# Nanobody variants against a PRC-barrel protein

The modelled binding surface on the target, a PRC-barrel domain-containing protein, consisted of short strands, their adjoining loops and the edge of a helix. It combined hydrophobic side chains with polar and charged ones.

Target sequence: MVETKVRAADIVGKQIISEETGRKFGMVSNVDFVSESGELLNIIVEQPTKHLGELNLKTDERGKTLIPFSAVKSVGDFVIISENELI

Starting nanobody: DVQLVESGGGLVQPGGSLRLSCAASGFLGSILALGWFRQAPGKEREFIGAISTASDYTFYAVSVKGRFTISRDNSKNTLYLQMNSLRPEDTAVYYCAAFKFEYDERDDDDDYWGQGTLVTVSS

This is the structural model for those sequences.
Amino acid sequence: MVETKVRAADIVGKQIISEETGRKFGMVSNVDFVSESGELLNIIVEQPTKHLGELNLKTDERGKTLIPFSAVKSVGDFVIISENELI
Amino acid sequence: DVQLVESGGGLVQPGGSLRLSCAASGFLGSILALGWFRQAPGKEREFIGAISTASDYTFYAVSVKGRFTISRDNSKNTLYLQMNSLRPEDTAVYYCAAFKFEYDERDDDDDYWGQGTLVTVSS
């Protein structure tokens, strides 16, 4: 398989699920980037579930929860993240 | 309303294989994924893996990756768990679950569960 970069259009609107627990965390609202490199920095969550709130993750200026893109394990019909990689 | 019924559990020797089935019925239109969990005596329930209802996309917990395969037959609304290279530590009650797509308020996240089927791996 040829590896390609993940694009914002590939993940916006998808449900976010924990690889370890199968818990739902919410939906991808948008992503942000490192402006110089174009590298994905965070996933911005809408409709966060109770399970996401328990993780005490950082929020943006609008109060939306941020998931660091480094925690993303796969993208398909869902965005799969690892809770173990969240700080 | 969704109803889930597991079958195919039983006694199997270490290194053996077993295929579990989960018959799904009811309204599946709001179901995001179908999945498998297990619970050994005295342990917390453990996620095994799931398959998207929109496609054949699957994802697995690290503990079973490479040994277990999830598939489904859309014409029969049936979810399968193929378990290979079974070990005594795979002994558990195995549950089928349906993950709702709907966005719920934080306290109303209500997935559907079957009653479970026992798998015993014993020499």

On the target, the site took in Q15 and I17 to K24, P48 to H51, and S74 to F78 with I80. Numbering is sequential along each chain and follows no antibody scheme. All structures and binding changes came from computational prediction, with nothing measured in the lab.

Each design was made from the running best and compared with it. The starting nanobody held that role first, although it could not be placed reliably on the target.

## CDR2 and CDR3 side chains

Predicted binding to the target was reduced after S55K. This CDR2 edit replaced a small hydroxyl side chain with a long, positive one. Neither version had a dependable pose, so no contact could explain the loss.

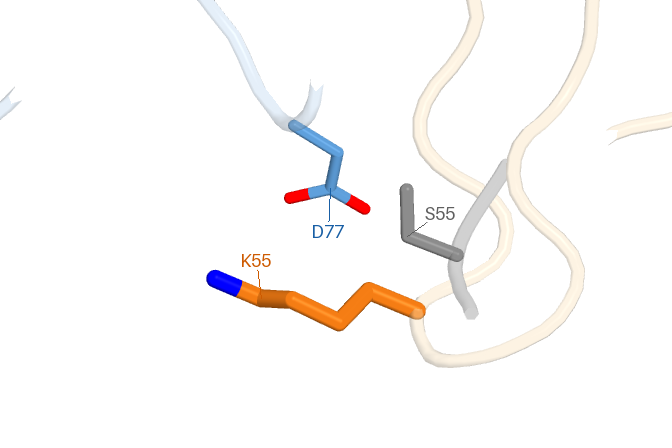
S55K near target D77, with the old side chain in gray, the new one in orange and the target in blue. Dashes in these pictures mark polar contacts in a single prediction; the discussion ignores those that don't recur across predictions.

With S52I, the binder's computed affinity fell. Isoleucine added branched bulk to CDR2 and removed a hydroxyl that could hydrogen-bond. Either change might have mattered, but the placement remained uncertain.

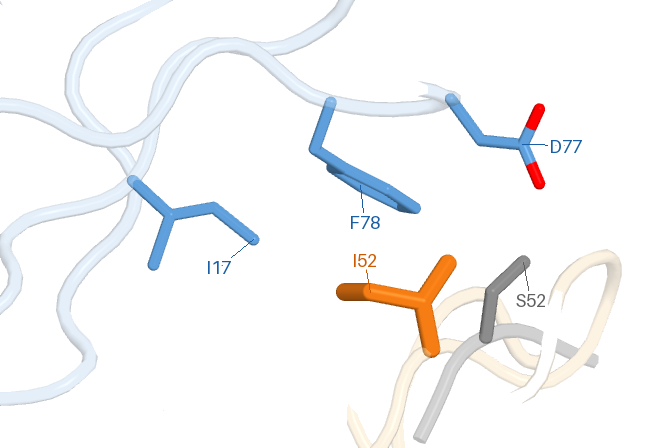
S52I beside target I17, D77 and F78.

Mutant S55R showed diminished binding in the model, again without a reliable pose. Arginine and lysine had now fared alike, suggesting that length or positive charge was unwelcome at binder position 55.

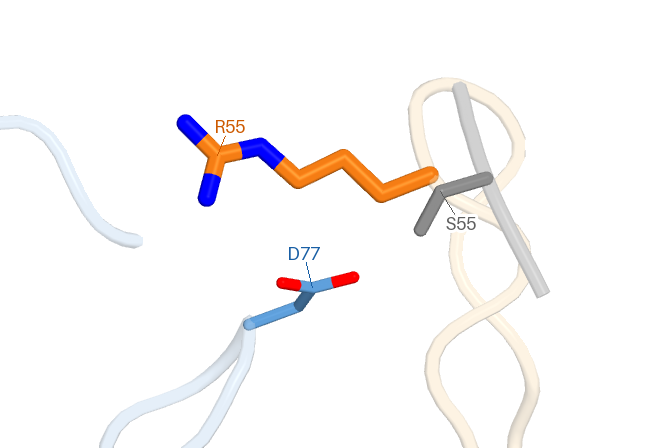
S55R near target D77, with the old binder laid onto the new pose.

For the F59R variant, binding was expected to be weaker than the running best's. CDR2 exchanged an aromatic ring for a charged group that is costly to bury, though there were no trustworthy contacts to test that explanation.

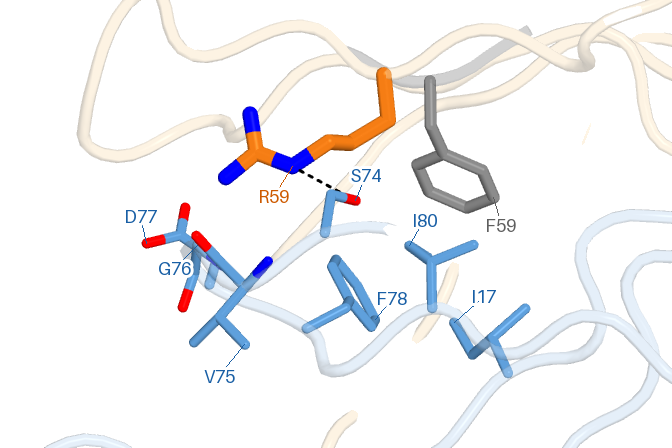
F59R with target I17, S74 to F78, and I80.

Grafting R106D onto the running best left its predicted grip about the same. Reversing this CDR3 charge did not settle the pose, and the edit was not kept.

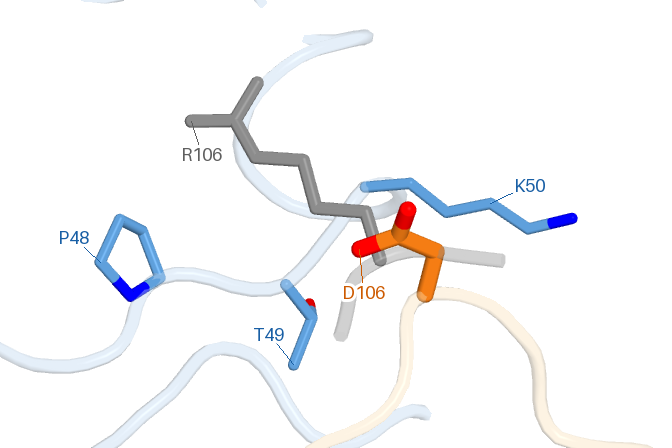
R106D near target P48, T49 and K50.

Modelled binding dropped after Y57A, which cut a CDR2 aromatic side chain back to a methyl group. The ring may have offered useful surface, but the geometry was too uncertain to show it.

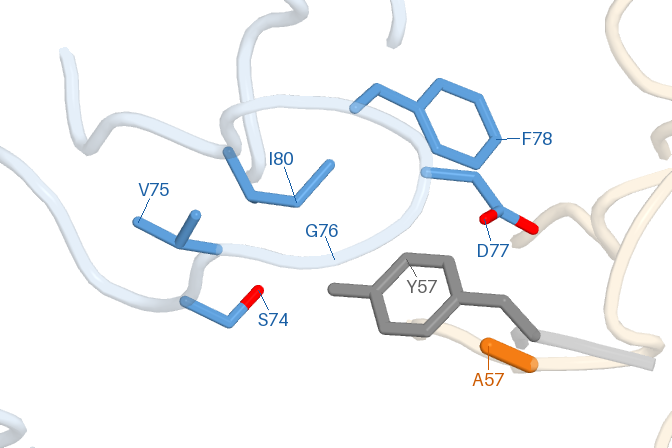
Y57A facing target S74 to F78 and I80.

With S55K+Y57F, predicted affinity fell. The design added a positive charge and removed hydroxyls in CDR2, and still had no clear placement. S55K had been unfavorable alone, so the pair said little about Y57F.

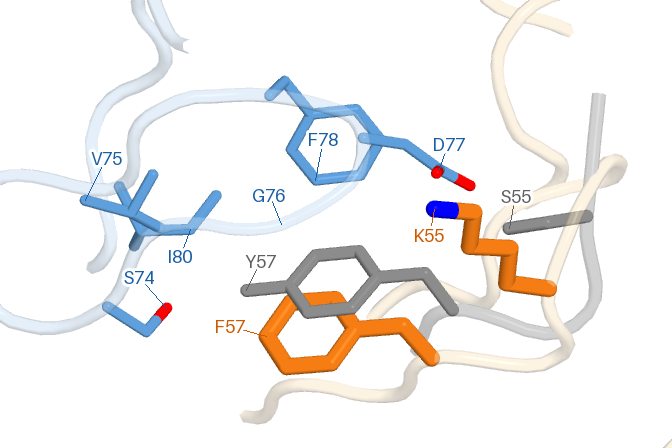
S55K+Y57F alongside target S74 to F78 and I80.

Mutant Y57D+F99L roughly preserved computed binding. It replaced one ring in CDR2 with an acid and another in CDR3 with an aliphatic side chain. Without a reliable pose, two neutral edits could not be told from two that cancelled, and neither was kept.

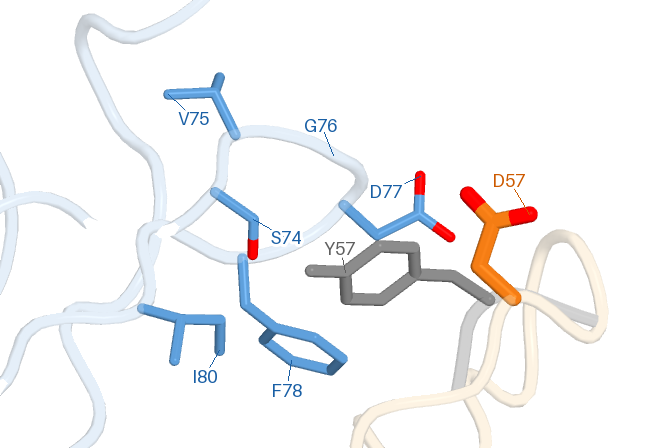
The Y57D edit with target S74 to F78 and I80.

The F59I variant was expected to bind more weakly than the running best, and its contacts were unresolved too. Since both isoleucine and arginine fell short, binder position 59 seemed to need the size or flat shape of phenylalanine as well as hydrophobicity.

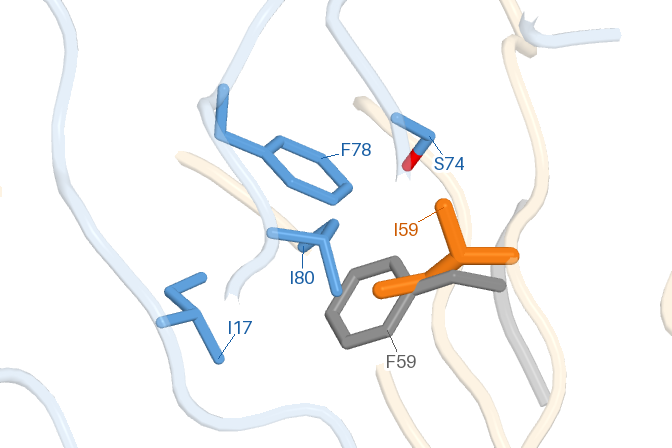
F59I among target I17, S74, F78 and I80.

Introducing R106Y left the modelled grip essentially unchanged and the pose undetermined. Basic, acidic and aromatic residues had performed alike at binder position 106. The starting sequence remained the running best.

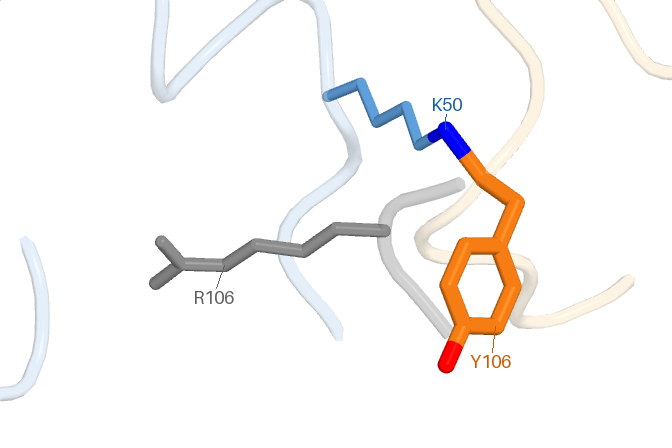
R106Y near target K50, with the old binder superposed on the new pose.

## The target surface around F78

Predicted binding improved greatly after Y57F, which became the running best. The binder now took a defined pose, with its F57 lying against target S74, V75, G76, D77, F78 and I80. The edit removed only a hydroxyl, so this partly hydrophobic patch probably suited a ring with no polar tip to bury. The same edit had lost ground when paired with S55K, further evidence against that lysine.

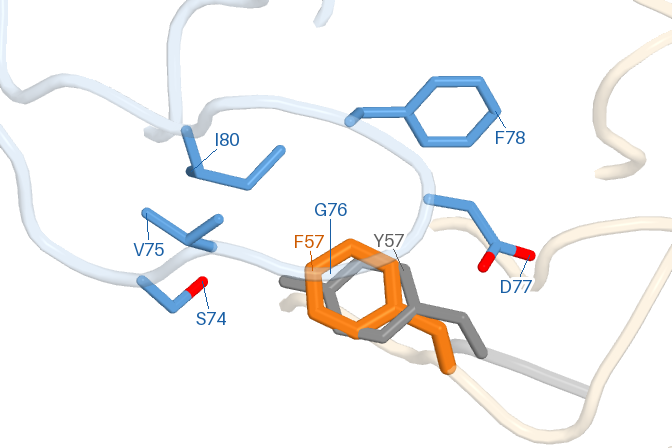
Y57F against target S74 to F78 and I80.

With F101A, computed affinity rose, and the edit was carried forward. In CDR3, F101 had rested against target I17, K24 and F78, whereas A101 made a backbone hydrogen bond to target Q15. Elsewhere, binder framework residue F47 gained contact with target E19, and binder Y103 met target T49 and hydrogen-bonded to the backbone of target K50. Removing the ring may have let the binder settle across a wider surface, which would explain why a side chain with visible contacts was worth losing.

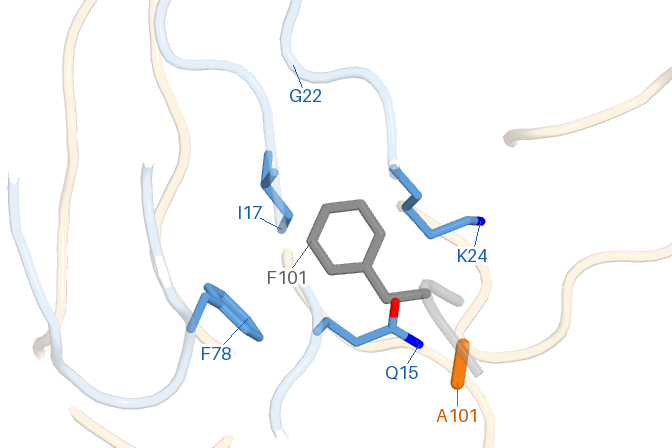
F101A with target Q15, I17, G22, K24 and F78.

Mutant L32K+F59H had sharply diminished binding in the prediction and lost its defined pose. Beforehand, L32 in CDR1 had touched target Q15 and F78, while binder F59 covered target I17, F78 and I80. Both edits put more polar groups where nonpolar ones had met target F78. That plausibly disrupted the hydrophobic center of the interface, although the loss could not be divided between them.

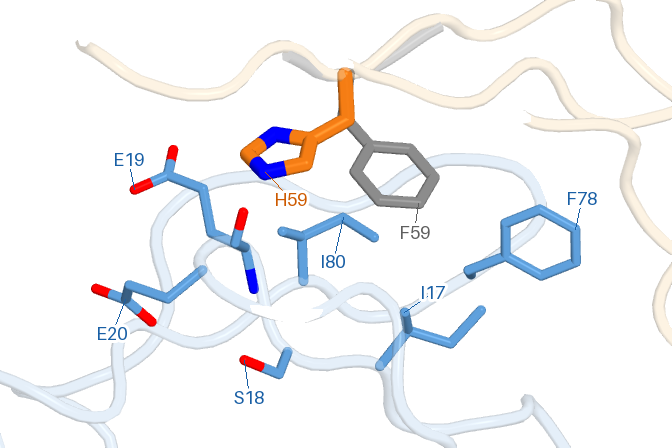
F59H near target I17 to E20, F78 and I80, with the variant laid onto the earlier design's pose.

For the F99A+A101R variant, binding was expected to be stronger than the running best's, and both edits were kept. Binder F99 had leaned on target G22, but A99 made no consistent contact. Binder R101 only grazed target Q15 and K24, without the backbone hydrogen bond seen for A101. These contacts did not explain the gain, and neither edit could be credited alone.

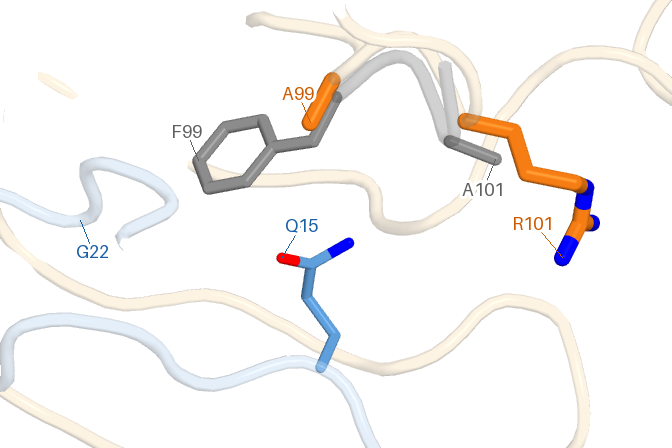
F99A+A101R near target Q15 and G22.

Putting F57Y into the running best loosened its predicted grip, so phenylalanine stayed. The tyrosine retained the ring's contacts with target V75 to F78 and I80, and added a hydrogen bond to target S74. A hydroxyl gives up bonds to water as it enters an interface, and the new bond may not have repaid that cost. The preference for phenylalanine thus held in two sequence backgrounds.

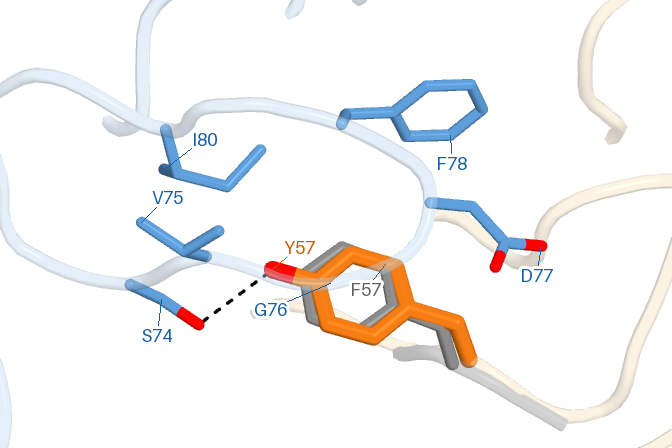
F57Y beside target S74 to F78 and I80.

## The target loop around K24

Modelled binding was greatly reduced after L32K+K100E, and the binder could no longer be placed reliably. Its L32 had contacted target Q15, K24 and F78, and its K100 had made a backbone hydrogen bond to target K24. Both designs containing L32K fared very poorly, casting suspicion on a positive charge beside target K24 and F78. However, L32K was never tested alone, and the charge reversal at binder position 100 may have contributed.

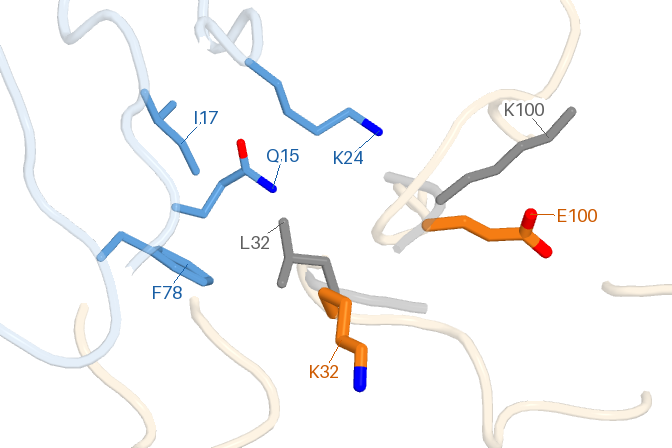
L32K+K100E with target Q15, I17, K24 and F78, the variant superposed on the earlier design's pose.

With E102K, predicted affinity fell steeply and the pose became uncertain. Binder E102 had formed a backbone hydrogen bond to target K24. Such a bond does not itself require glutamate, so it did not fully explain the loss. Lysine may have been repelled by target R23 and K24, or may have reshaped CDR3 by following the binder's K100 and R101 with another positive charge.

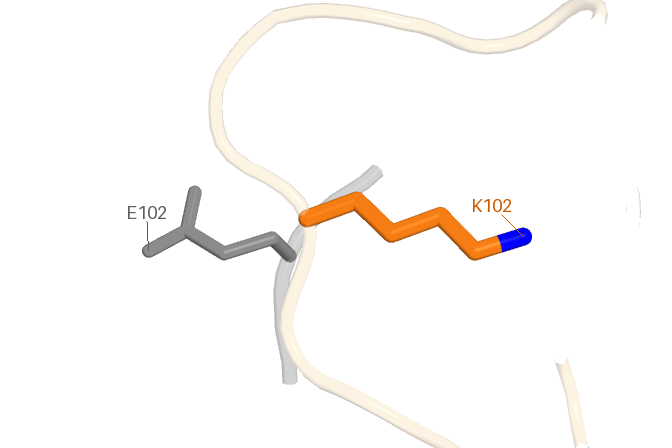
E102K, with the variant laid onto the earlier design's pose.

Mutant A99L preserved computed binding at about the same level and was not adopted. Leucine reached target K24, where alanine had made no lasting contact with the target. The extra packing apparently added little.

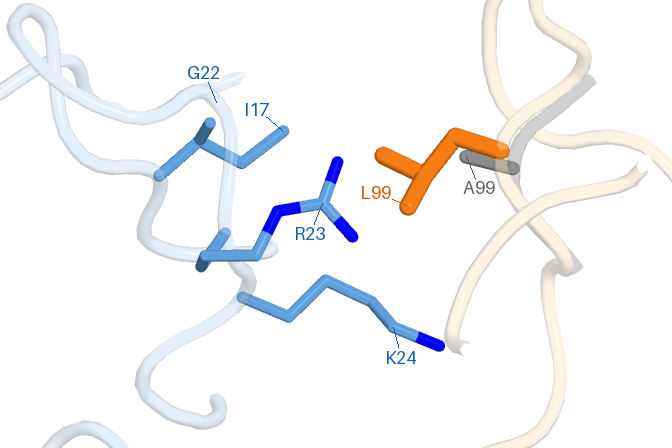
A99L near target I17, G22, R23 and K24.

## The whole interface

The best design overall carried Y57F+F99A+F101R relative to the start. It was predicted to bind far better than the starting nanobody, with moderate confidence in the modelled interface.

Final sequence: DVQLVESGGGLVQPGGSLRLSCAASGFLGSILALGWFRQAPGKEREFIGAISTASDFTFYAVSVKGRFTISRDNSKNTLYLQMNSLRPEDTAVYYCAAAKREYDERDDDDDYWGQGTLVTVSS

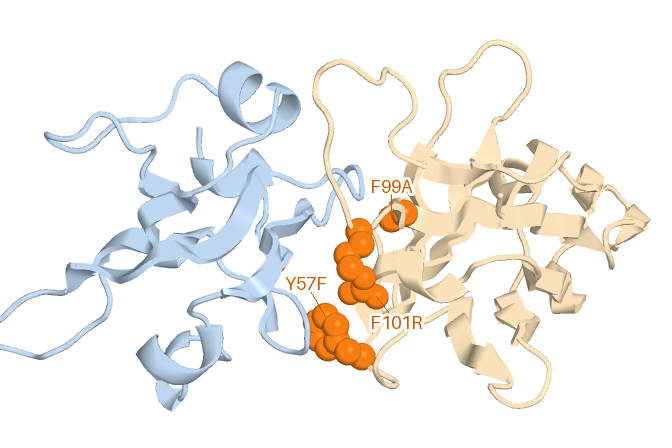
The final complex, with the target in pale blue, the binder in pale orange and side chains that differ from the start as orange spheres.

The predictions favored a nonpolar cluster around target F78, supplied by binder L32, A33, F57 and F59 and extending to target I17 and I80. Phenylalanine was the best residue tried at both 57 and 59. Beside them, the binder's small S52 and S55 hydrogen-bonded to target D77. In CDR3, K100 and E102 made backbone hydrogen bonds to target K24. Binder position 99 accepted alanine or leucine, while position 101 did better with alanine than phenylalanine and accommodated arginine alongside A99.

The rim contacts involved binder positions that were never edited, so their importance was less certain. Binder F47 lay across target E19 to G22, and binder Y103 met target T49 and K50. Binder K65, D108 and D111 formed salt bridges with target E19, K50 and R23, respectively, and binder D110 hydrogen-bonded to target H51.

For a binder to this surface, the predictions argued against bulky replacements for the serines at 52 and 55, a ring hydroxyl at 57, loss of the ring at 59, and lysine at 102. Paired edits also counselled caution with lysine at 32 and glutamate at 100. Overall, they favored plain aromatic rings on the hydrophobic patch, small hydrogen-bonding residues beside target D77, and a CDR3 that kept its acidic residues near the target's basic ones.